Client: The target is large ribosomal subunit protein bL27c.

Target sequence: MAHKKGSGSTKNGRDSRSKRLGIKKYGGQTVKSGNIIIRQRGMKFKAGLNTKSGKDDTLFATANGIVFFKKRKNKPTTVDIILS

Starting binder: SSEAVKEILALLSPEERAIFEEARAEAEEIFAKLPGYSPERLEKAVLRQAVGNLDAYAFEAKKKDKKLAKTYERVAKKAEKVIRKRYKGDDDQ

The predicted pose of the binder on its target:
């Protein structure tokens, strides 16, 4: 269980002030505006519908909805938020 | 059940097929939550979502297991190749 492995994270959170990279919301998960979807370095995933990229390449939702990953021809996978 | 799915599976080893079918099943569950997609586009959209799911799996796997990440990437690439062939000229860019 990935989330239960954080039981000792208080001290590690202090040591890891830098934001941890990774997918924070997977396809099918519900998000609210402002939620971080992906923390990345470089645009491995691109912002699509109802998402925006921040200065550090973080993708975040700009609307409430459901996360989709959509592969495009010869382009990076985009992250869309579809209003439900 | 579609010809595109059959063609994708034909390119995959048994291990790769399991990976693809899981990603496809997850994509189907996502679309089951949404009204409004046309029947014609539902299959294409589901398959593109499945490939996107595989890209996400690969990104996460790189943290711990680069060999597994490359397996996810290979499955995604094989599936995308068939999708591109079967849906050529559609909403591709």
């Amino acid at each position: 269980m990935a989330h239960k492995k954080g039981s000792g994270s208080t001290k590690n959170g202090r040591d890891s002030r830098s934001k941890r990279l990774g997918i924070k919301k997977y396809g099918g998960q519900t998000v609210k505006s402002g939620n971080i979807i992906i923390r990345q370095r470089g645009m491995k995933f691109k912002a699509g519908l109802n998402t925006k990229s921040g200065k550090d390449d973080t993708l975040f939702a700009t609307a409430n909805g459901i996360v989709f990953f959509k592969k495009r021809k010869n382009k990076p996978t985009t992250v869309d938020i579809i209003l439900s | 059940s579609s010809e595109a799915v059959k063609e994708i599976l034909a390119l995959l080893s048994p291990e790769e097929r399991a990976i693809f079918e899981e990603a496809r099943a997850e994509a189907e569950e996502i679309f089951a939550k949404l009204p409004g997609y046309s029947p014609e586009r539902l299959e294409k959209a589901v398959l593109r979502q499945a490939v996107g799911n595989l890209d996400a799996y690969a990104f996460e796997a790189k943290k711990k297991d680069k060999k597994l990440a490359k397996t996810y990437e290979r499955v995604a690439k094989k599936a995308e190749k068939v999708i591109r062939k079967r849906y050529k000229g559609d909403d591709d860019q």

Consultant: All structures and binding effects here are computed predictions, not measurements.

Client: What about binder Leu34 to Ala with Arg48 to Phe? Leu34 touches target Phe68 and Ile82, while Arg48 lies against Lys70 and hydrogen-bonds to Lys71's backbone.

Consultant: Predicted binding is weaker, with no reliable placement. Alanine offers less hydrophobic surface and phenylalanine has no side-chain hydrogen-bond donor; either could matter.

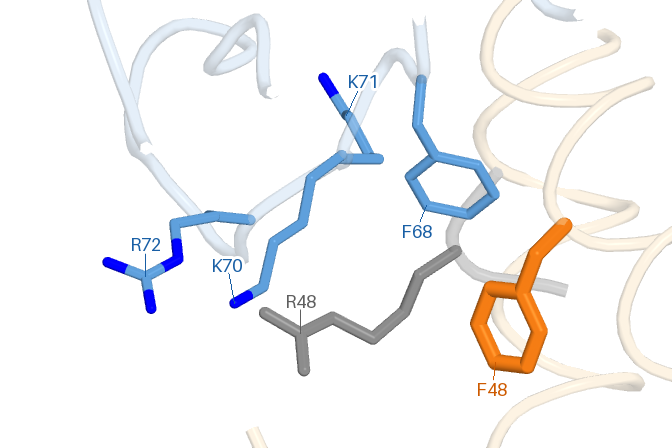
Arg48 to Phe near Phe68, Lys70 and Lys71, with the old side chain gray, the new one orange and target residues blue. Each close-up shows one of several predicted models, with close polar atoms joined by dashes; some don't hold up in repeat predictions, and the text doesn't count them.

Client: And Glu60 to Arg with Glu80 to Ala? Glu60 meets target Tyr26 and hydrogen-bonds to Ile23's backbone; Glu80 touches target Lys71.

Consultant: This ranks worse, and its docking is uncertain. Removing two acids may suit this lysine-rich target poorly.

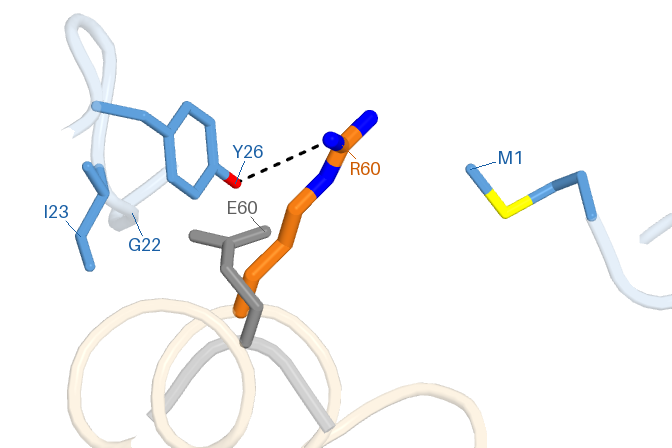
Glu60 to Arg near target Ile23 and Tyr26.

Client: Suppose Glu60 to Asn accompanies Asp55 to Phe? Asp55 contacts target Phe45 and hydrogen-bonds to Thr77.

Consultant: Predicted affinity is lower, without a dependable pose. Again two negative charges disappear, and phenylalanine cannot keep the Thr77 bond.

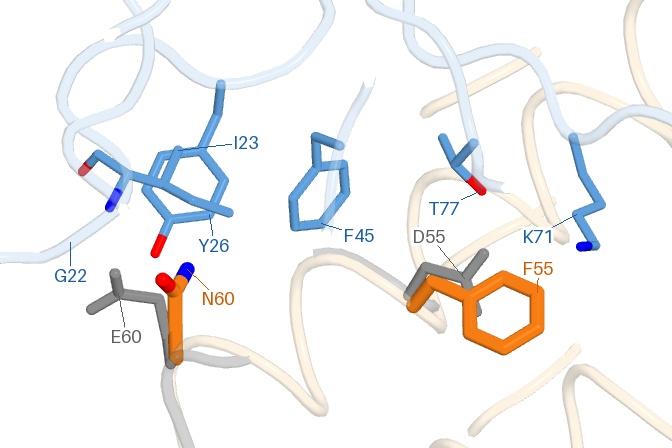
Glu60 to Asn and Asp55 to Phe, overlaid on the parent's pose near target Ile23, Phe45 and Thr77.

Client: How about Phe59 to Asp, Glu60 to Tyr and Arg84 to Met? Phe59 nestles among target Gly22, Ile23, Gln40, Lys44 and Phe45; Arg84 touches target Lys73.

Consultant: The combination is computed to be unfavorable, leaving the complex unresolved. Losing Phe59's broad ring contact is a plausible cause, though not isolated.

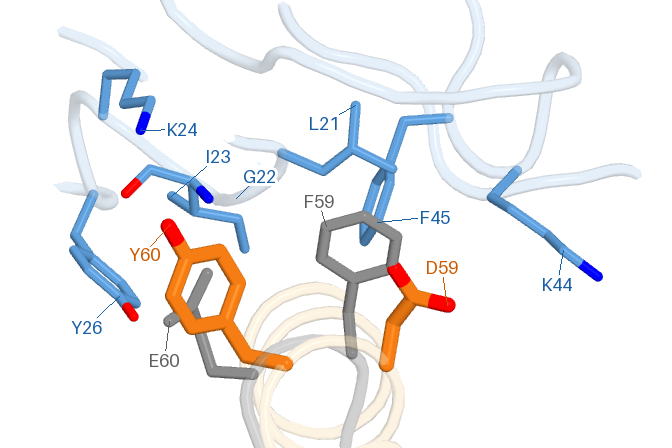
Phe59 to Asp and Glu60 to Tyr, overlaid on the parent's pose near target Ile23, Tyr26 and Phe45.

Client: Lys33 to Met with Asp92 to Glu? Lys33 touches target Ile66 and hydrogen-bonds to Gly28's backbone; Asp92 meets target Lys73.

Consultant: Predicted binding is reduced. No trustworthy arrangement emerges, and the contacts leave the cause unclear.

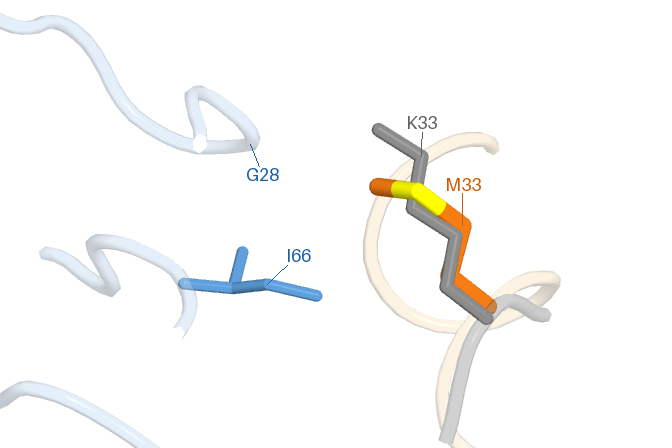
Lys33 to Met near target Gly28 and Ile66.

Client: What of Tyr37 to Phe and Gly52 to Tyr? Tyr37 has no persistent target contact, and Gly52 grazes target Phe69, Lys71 and Thr77.

Consultant: The variant ranks worse and cannot be placed with confidence. A large ring may not fit where glycine approaches the target.

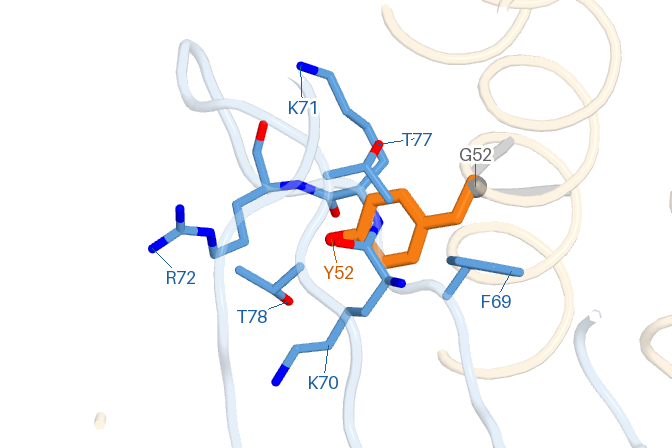
Gly52 to Tyr, overlaid on the parent's pose near target Phe69, Lys71 and Thr77.

Client: And Ala56 to Leu with Lys63 to Gly? Ala56 sits against target Ile23, Tyr26 and Phe69; Lys63 hydrogen-bonds to target Leu21's backbone.

Consultant: Binding is predicted to be weaker, with the pose in doubt. Leucine may be too long here, or glycine may loosen the helix and sacrifice the Leu21 bond.

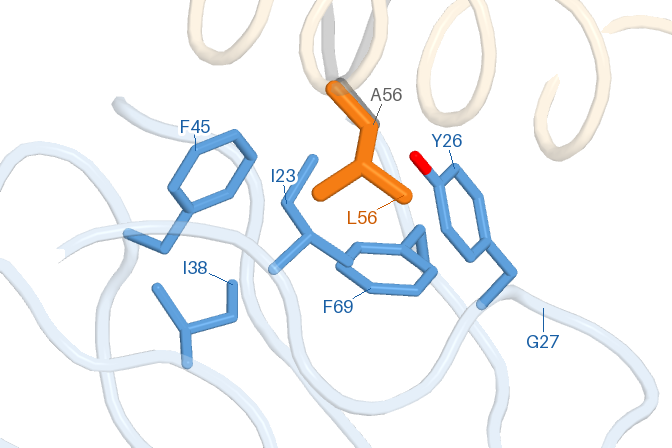
Ala56 to Leu near target Ile23, Tyr26 and Phe69.

Client: Next, Phe31 to Tyr, Lys33 to Tyr and Arg48 to Lys? Phe31 rests on target Phe68.

Consultant: Predicted affinity drops, and no clear binding mode appears. Perhaps the added hydroxyl suits that hydrophobic contact poorly, or lysine cannot reproduce arginine's hydrogen bonding.

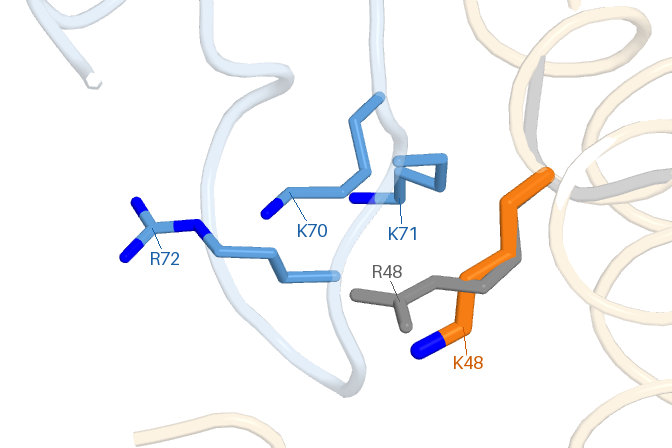
Arg48 to Lys, overlaid on the parent's pose near target Lys70 and Lys71.

Client: Val51 to Gln, Lys63 to Arg and Glu80 to Leu? Val51, like Glu80, flanks target Lys71.

Consultant: They rank worse together, with no settled geometry. That lysine loses both a compact hydrophobic neighbor and an acidic one, which may contribute.

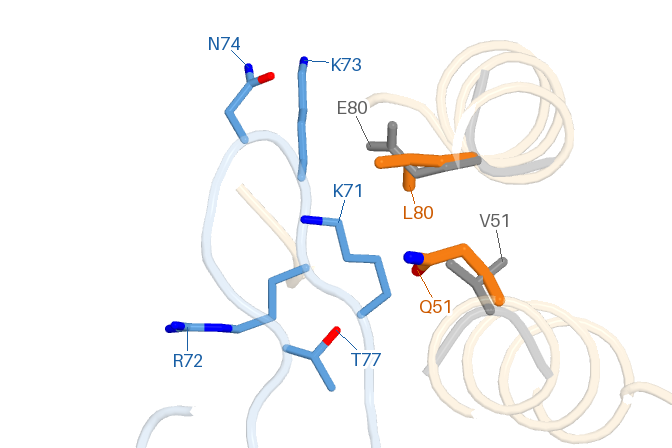
Glu80 to Leu and Val51 to Gln, overlaid on the parent's pose near target Lys71 and Asn74.

Client: What about Lys33 to His, Glu80 to Asp and Asp92 to Val, which previously touch target Gly28 and Ile66, Lys71, and Lys73, respectively?

Consultant: Predicted binding is essentially unchanged, so the parent stays. His33 and Val92 make no lasting target contact, while Asp80 still meets Lys71. Binder Asp55 gains a salt bridge to Lys71, perhaps offsetting Arg48's lost hydrogen bond there and Gln49's lost packing against target Phe69. The original contacts at 33 and 92 look dispensable.

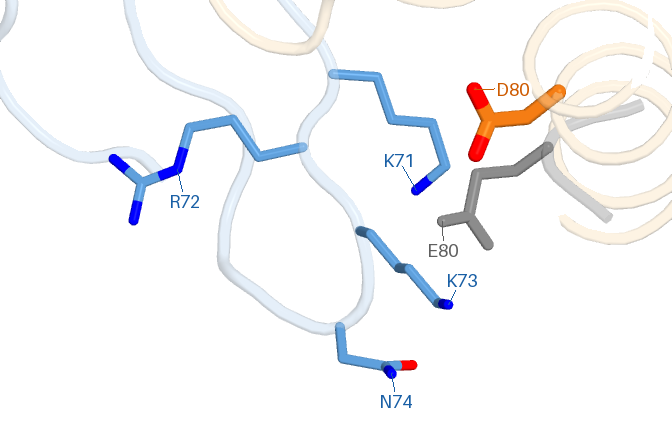
Glu80 to Asp near target Lys71 and Lys73.

Client: Phe31 to Pro, Asp55 to Leu and Phe59 to Ser? Their target partners include Phe68, Thr77 and Phe45, respectively.

Consultant: This is computed to be unfavorable, with no credible docking. Two aromatic rings and a hydrogen-bonding acid vanish, and proline may distort the second helix.

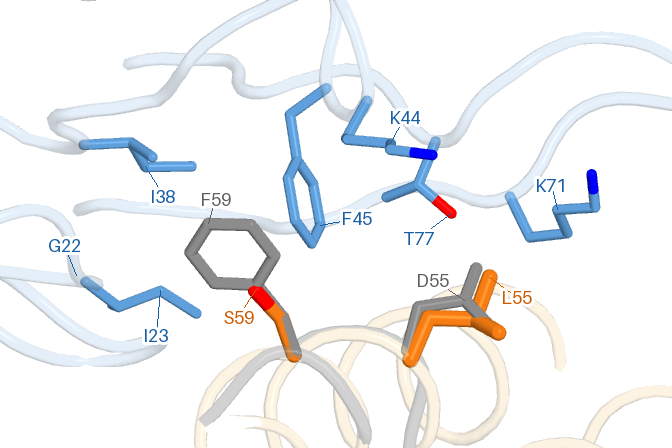
Phe59 to Ser and Asp55 to Leu, overlaid on the parent's pose near target Ile23, Phe45 and Thr77.

Client: And Lys33 to Arg, Gln49 to Lys and Asp92 to Asn? Gln49 lies against target Phe68 and Phe69, hydrogen-bonding to the latter's backbone.

Consultant: Predicted affinity is lower, and the placement is unreliable. Extra positive charge near target Lys70 might be responsible.

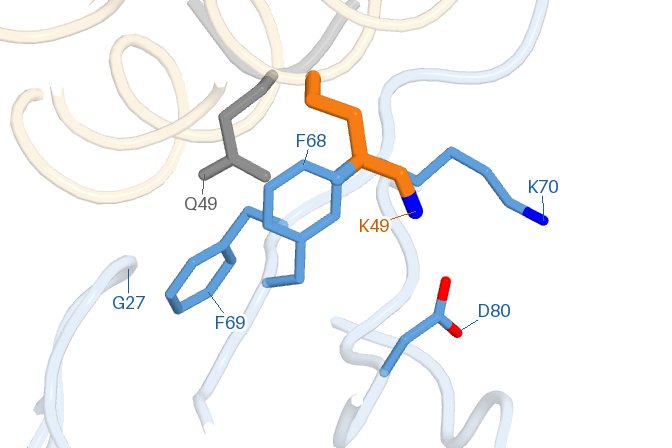
Gln49 to Lys near target Phe68, Phe69 and Lys70.

Client: Leu34 to Gln with Phe59 to Tyr? Their target contacts include Phe68 and Phe45, respectively.

Consultant: The pair ranks worse, without a well-defined complex. Both substitutions add polarity to contacts that may prefer purely hydrophobic side chains.

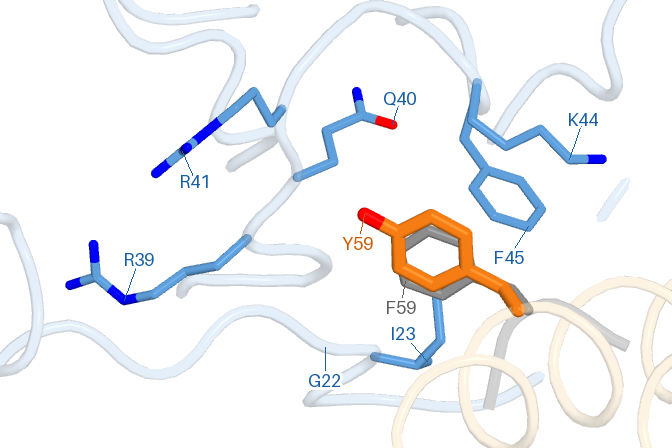
Phe59 to Tyr near target Ile23, Gln40 and Phe45.

Client: How about Ala56 to Val, facing target Ile23, Tyr26 and Phe69, with Arg84 to Phe, facing target Lys73?

Consultant: Predicted binding is much stronger, and this becomes the parent. Val56 keeps alanine's partners and adds Phe45, while Phe84 spans Lys71, Arg72 and Lys73. Binder Glu80 gains a hydrogen bond to target Asn74's backbone, and Lys33 leaves Ile66.

Valine probably fills space that leucine might overfill. Phenylalanine can lie along the basic side chains without arginine's repulsion. The two shares cannot be separated.

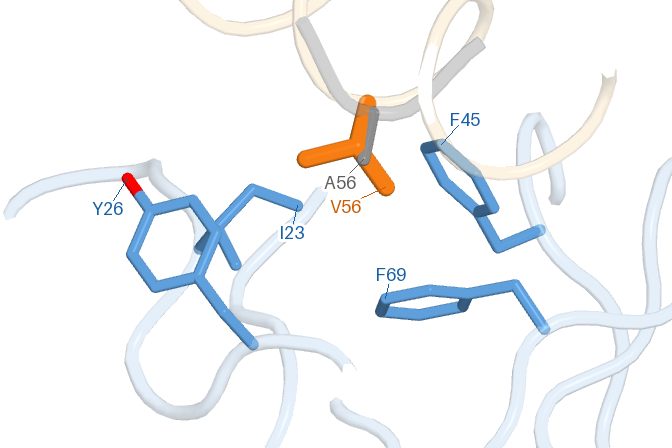
Ala56 to Val among target Ile23, Tyr26, Phe45 and Phe69.

Client: On that parent, Lys33 to His with Phe59 to Ser? Lys33 now only brushes target Gly28; Phe59 retains its broad contact.

Consultant: Predicted binding is sharply reduced. His33 has no steady partner, Ser59 reaches only Phe45, and binder Arg48 loses its backbone-to-backbone bond with Lys71. Since His33 appears in an earlier neutral variant, the missing ring is the likelier cause.

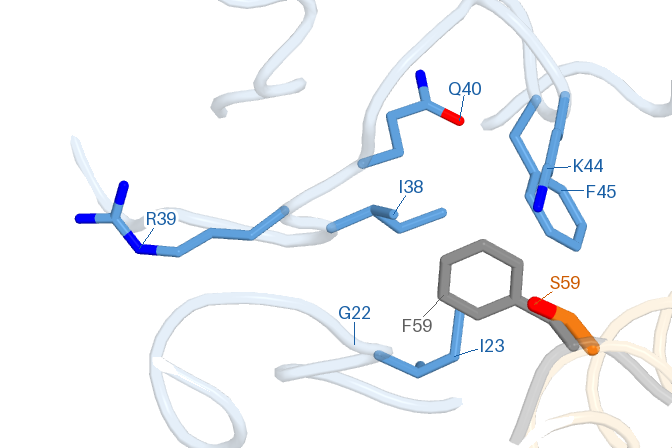
Phe59 to Ser near target Ile23, Lys44 and Phe45.

Client: Ile30 to Val, Glu60 to Asp and Phe84 to Val? Ile30 touches target Gly27, Gly28 and Phe68, Glu60 meets Ile23, and Phe84 covers Lys71 through Lys73.

Consultant: This ranks far worse, with no convincing pose. All three side chains shrink and may fall short of their partners.

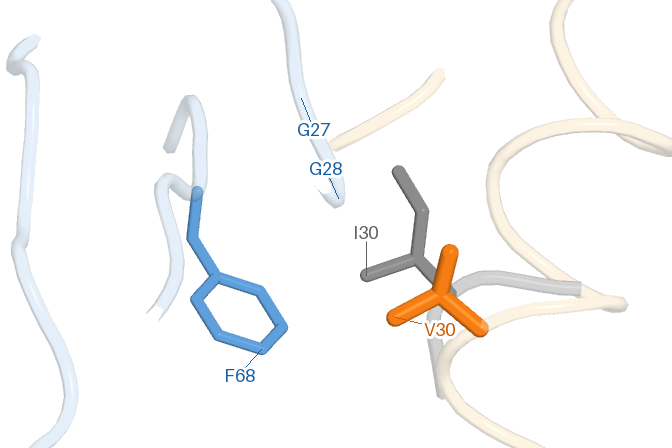
Ile30 to Val, overlaid on the parent's pose near target Gly27, Gly28 and Phe68.

Client: And Ser2 to Asp, Arg24 to Tyr and Ile30 to Leu? Of these, only Ile30 consistently touches the target, at Gly27, Gly28 and Phe68.

Consultant: Predicted binding is improved, and all three are kept. Leu30 retains Gly28 and Phe68 but loses Gly27; Asp2 and Tyr24 form no steady target contacts. The contacts do not explain the gain, though a more negative binder might suit this basic target.

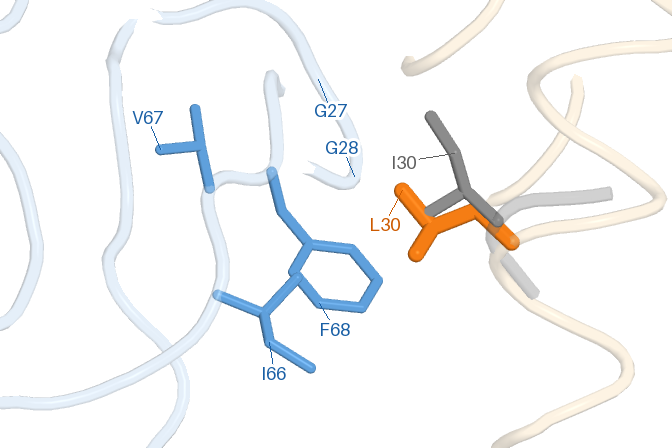
Ile30 to Leu near target Gly28 and Phe68.

Client: Which design is best overall?

Consultant: That last variant, which ranks far better than the start and has a confidently predicted interface. It carries Ser2 to Asp, Arg24 to Tyr, Ile30 to Leu, Ala56 to Val and Arg84 to Phe.

Final sequence: SDEAVKEILALLSPEERAIFEEAYAEAEELFAKLPGYSPERLEKAVLRQAVGNLDVYAFEAKKKDKKLAKTYERVAKKAEKVIFKRYKGDDDQ

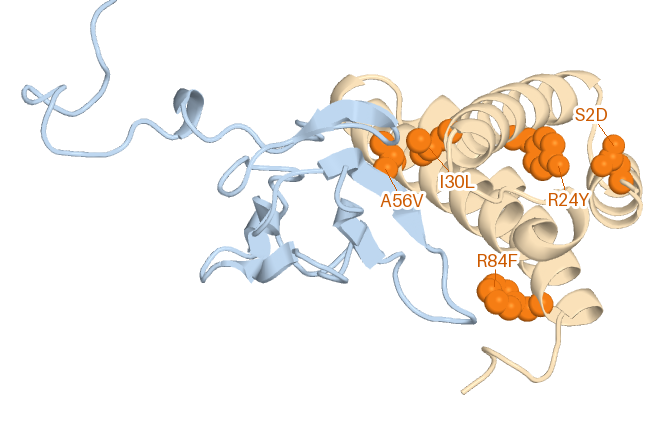
The final complex, with the target pale blue, the binder pale orange and side chains differing from the start as orange spheres.

Client: What does this target want from a binder?

Consultant: The predictions favor hydrophobic binder residues at two patches: Leu30, Phe31 and Leu34 around target Phe68, and compact Val56 with aromatic Phe59 against target Ile23 and Phe45. Along the target's basic Lys71 to Lys73 loop, they favor Phe84, with Val51 and acidic Glu80 beside Lys71.

The modelled interface also retains polar binder residues: Arg48, Gln49, Glu60 and Lys63 hydrogen-bond to the target backbone, and Asp55 to Thr77. Positions 33 and 92 seem less important.

Because substitutions come in groups, individual preferences remain inferences. The predictions argue against shrinking Phe59 or making it polar, putting bulky residues at 52 or 56, and removing the acids at 55, 60 and 80.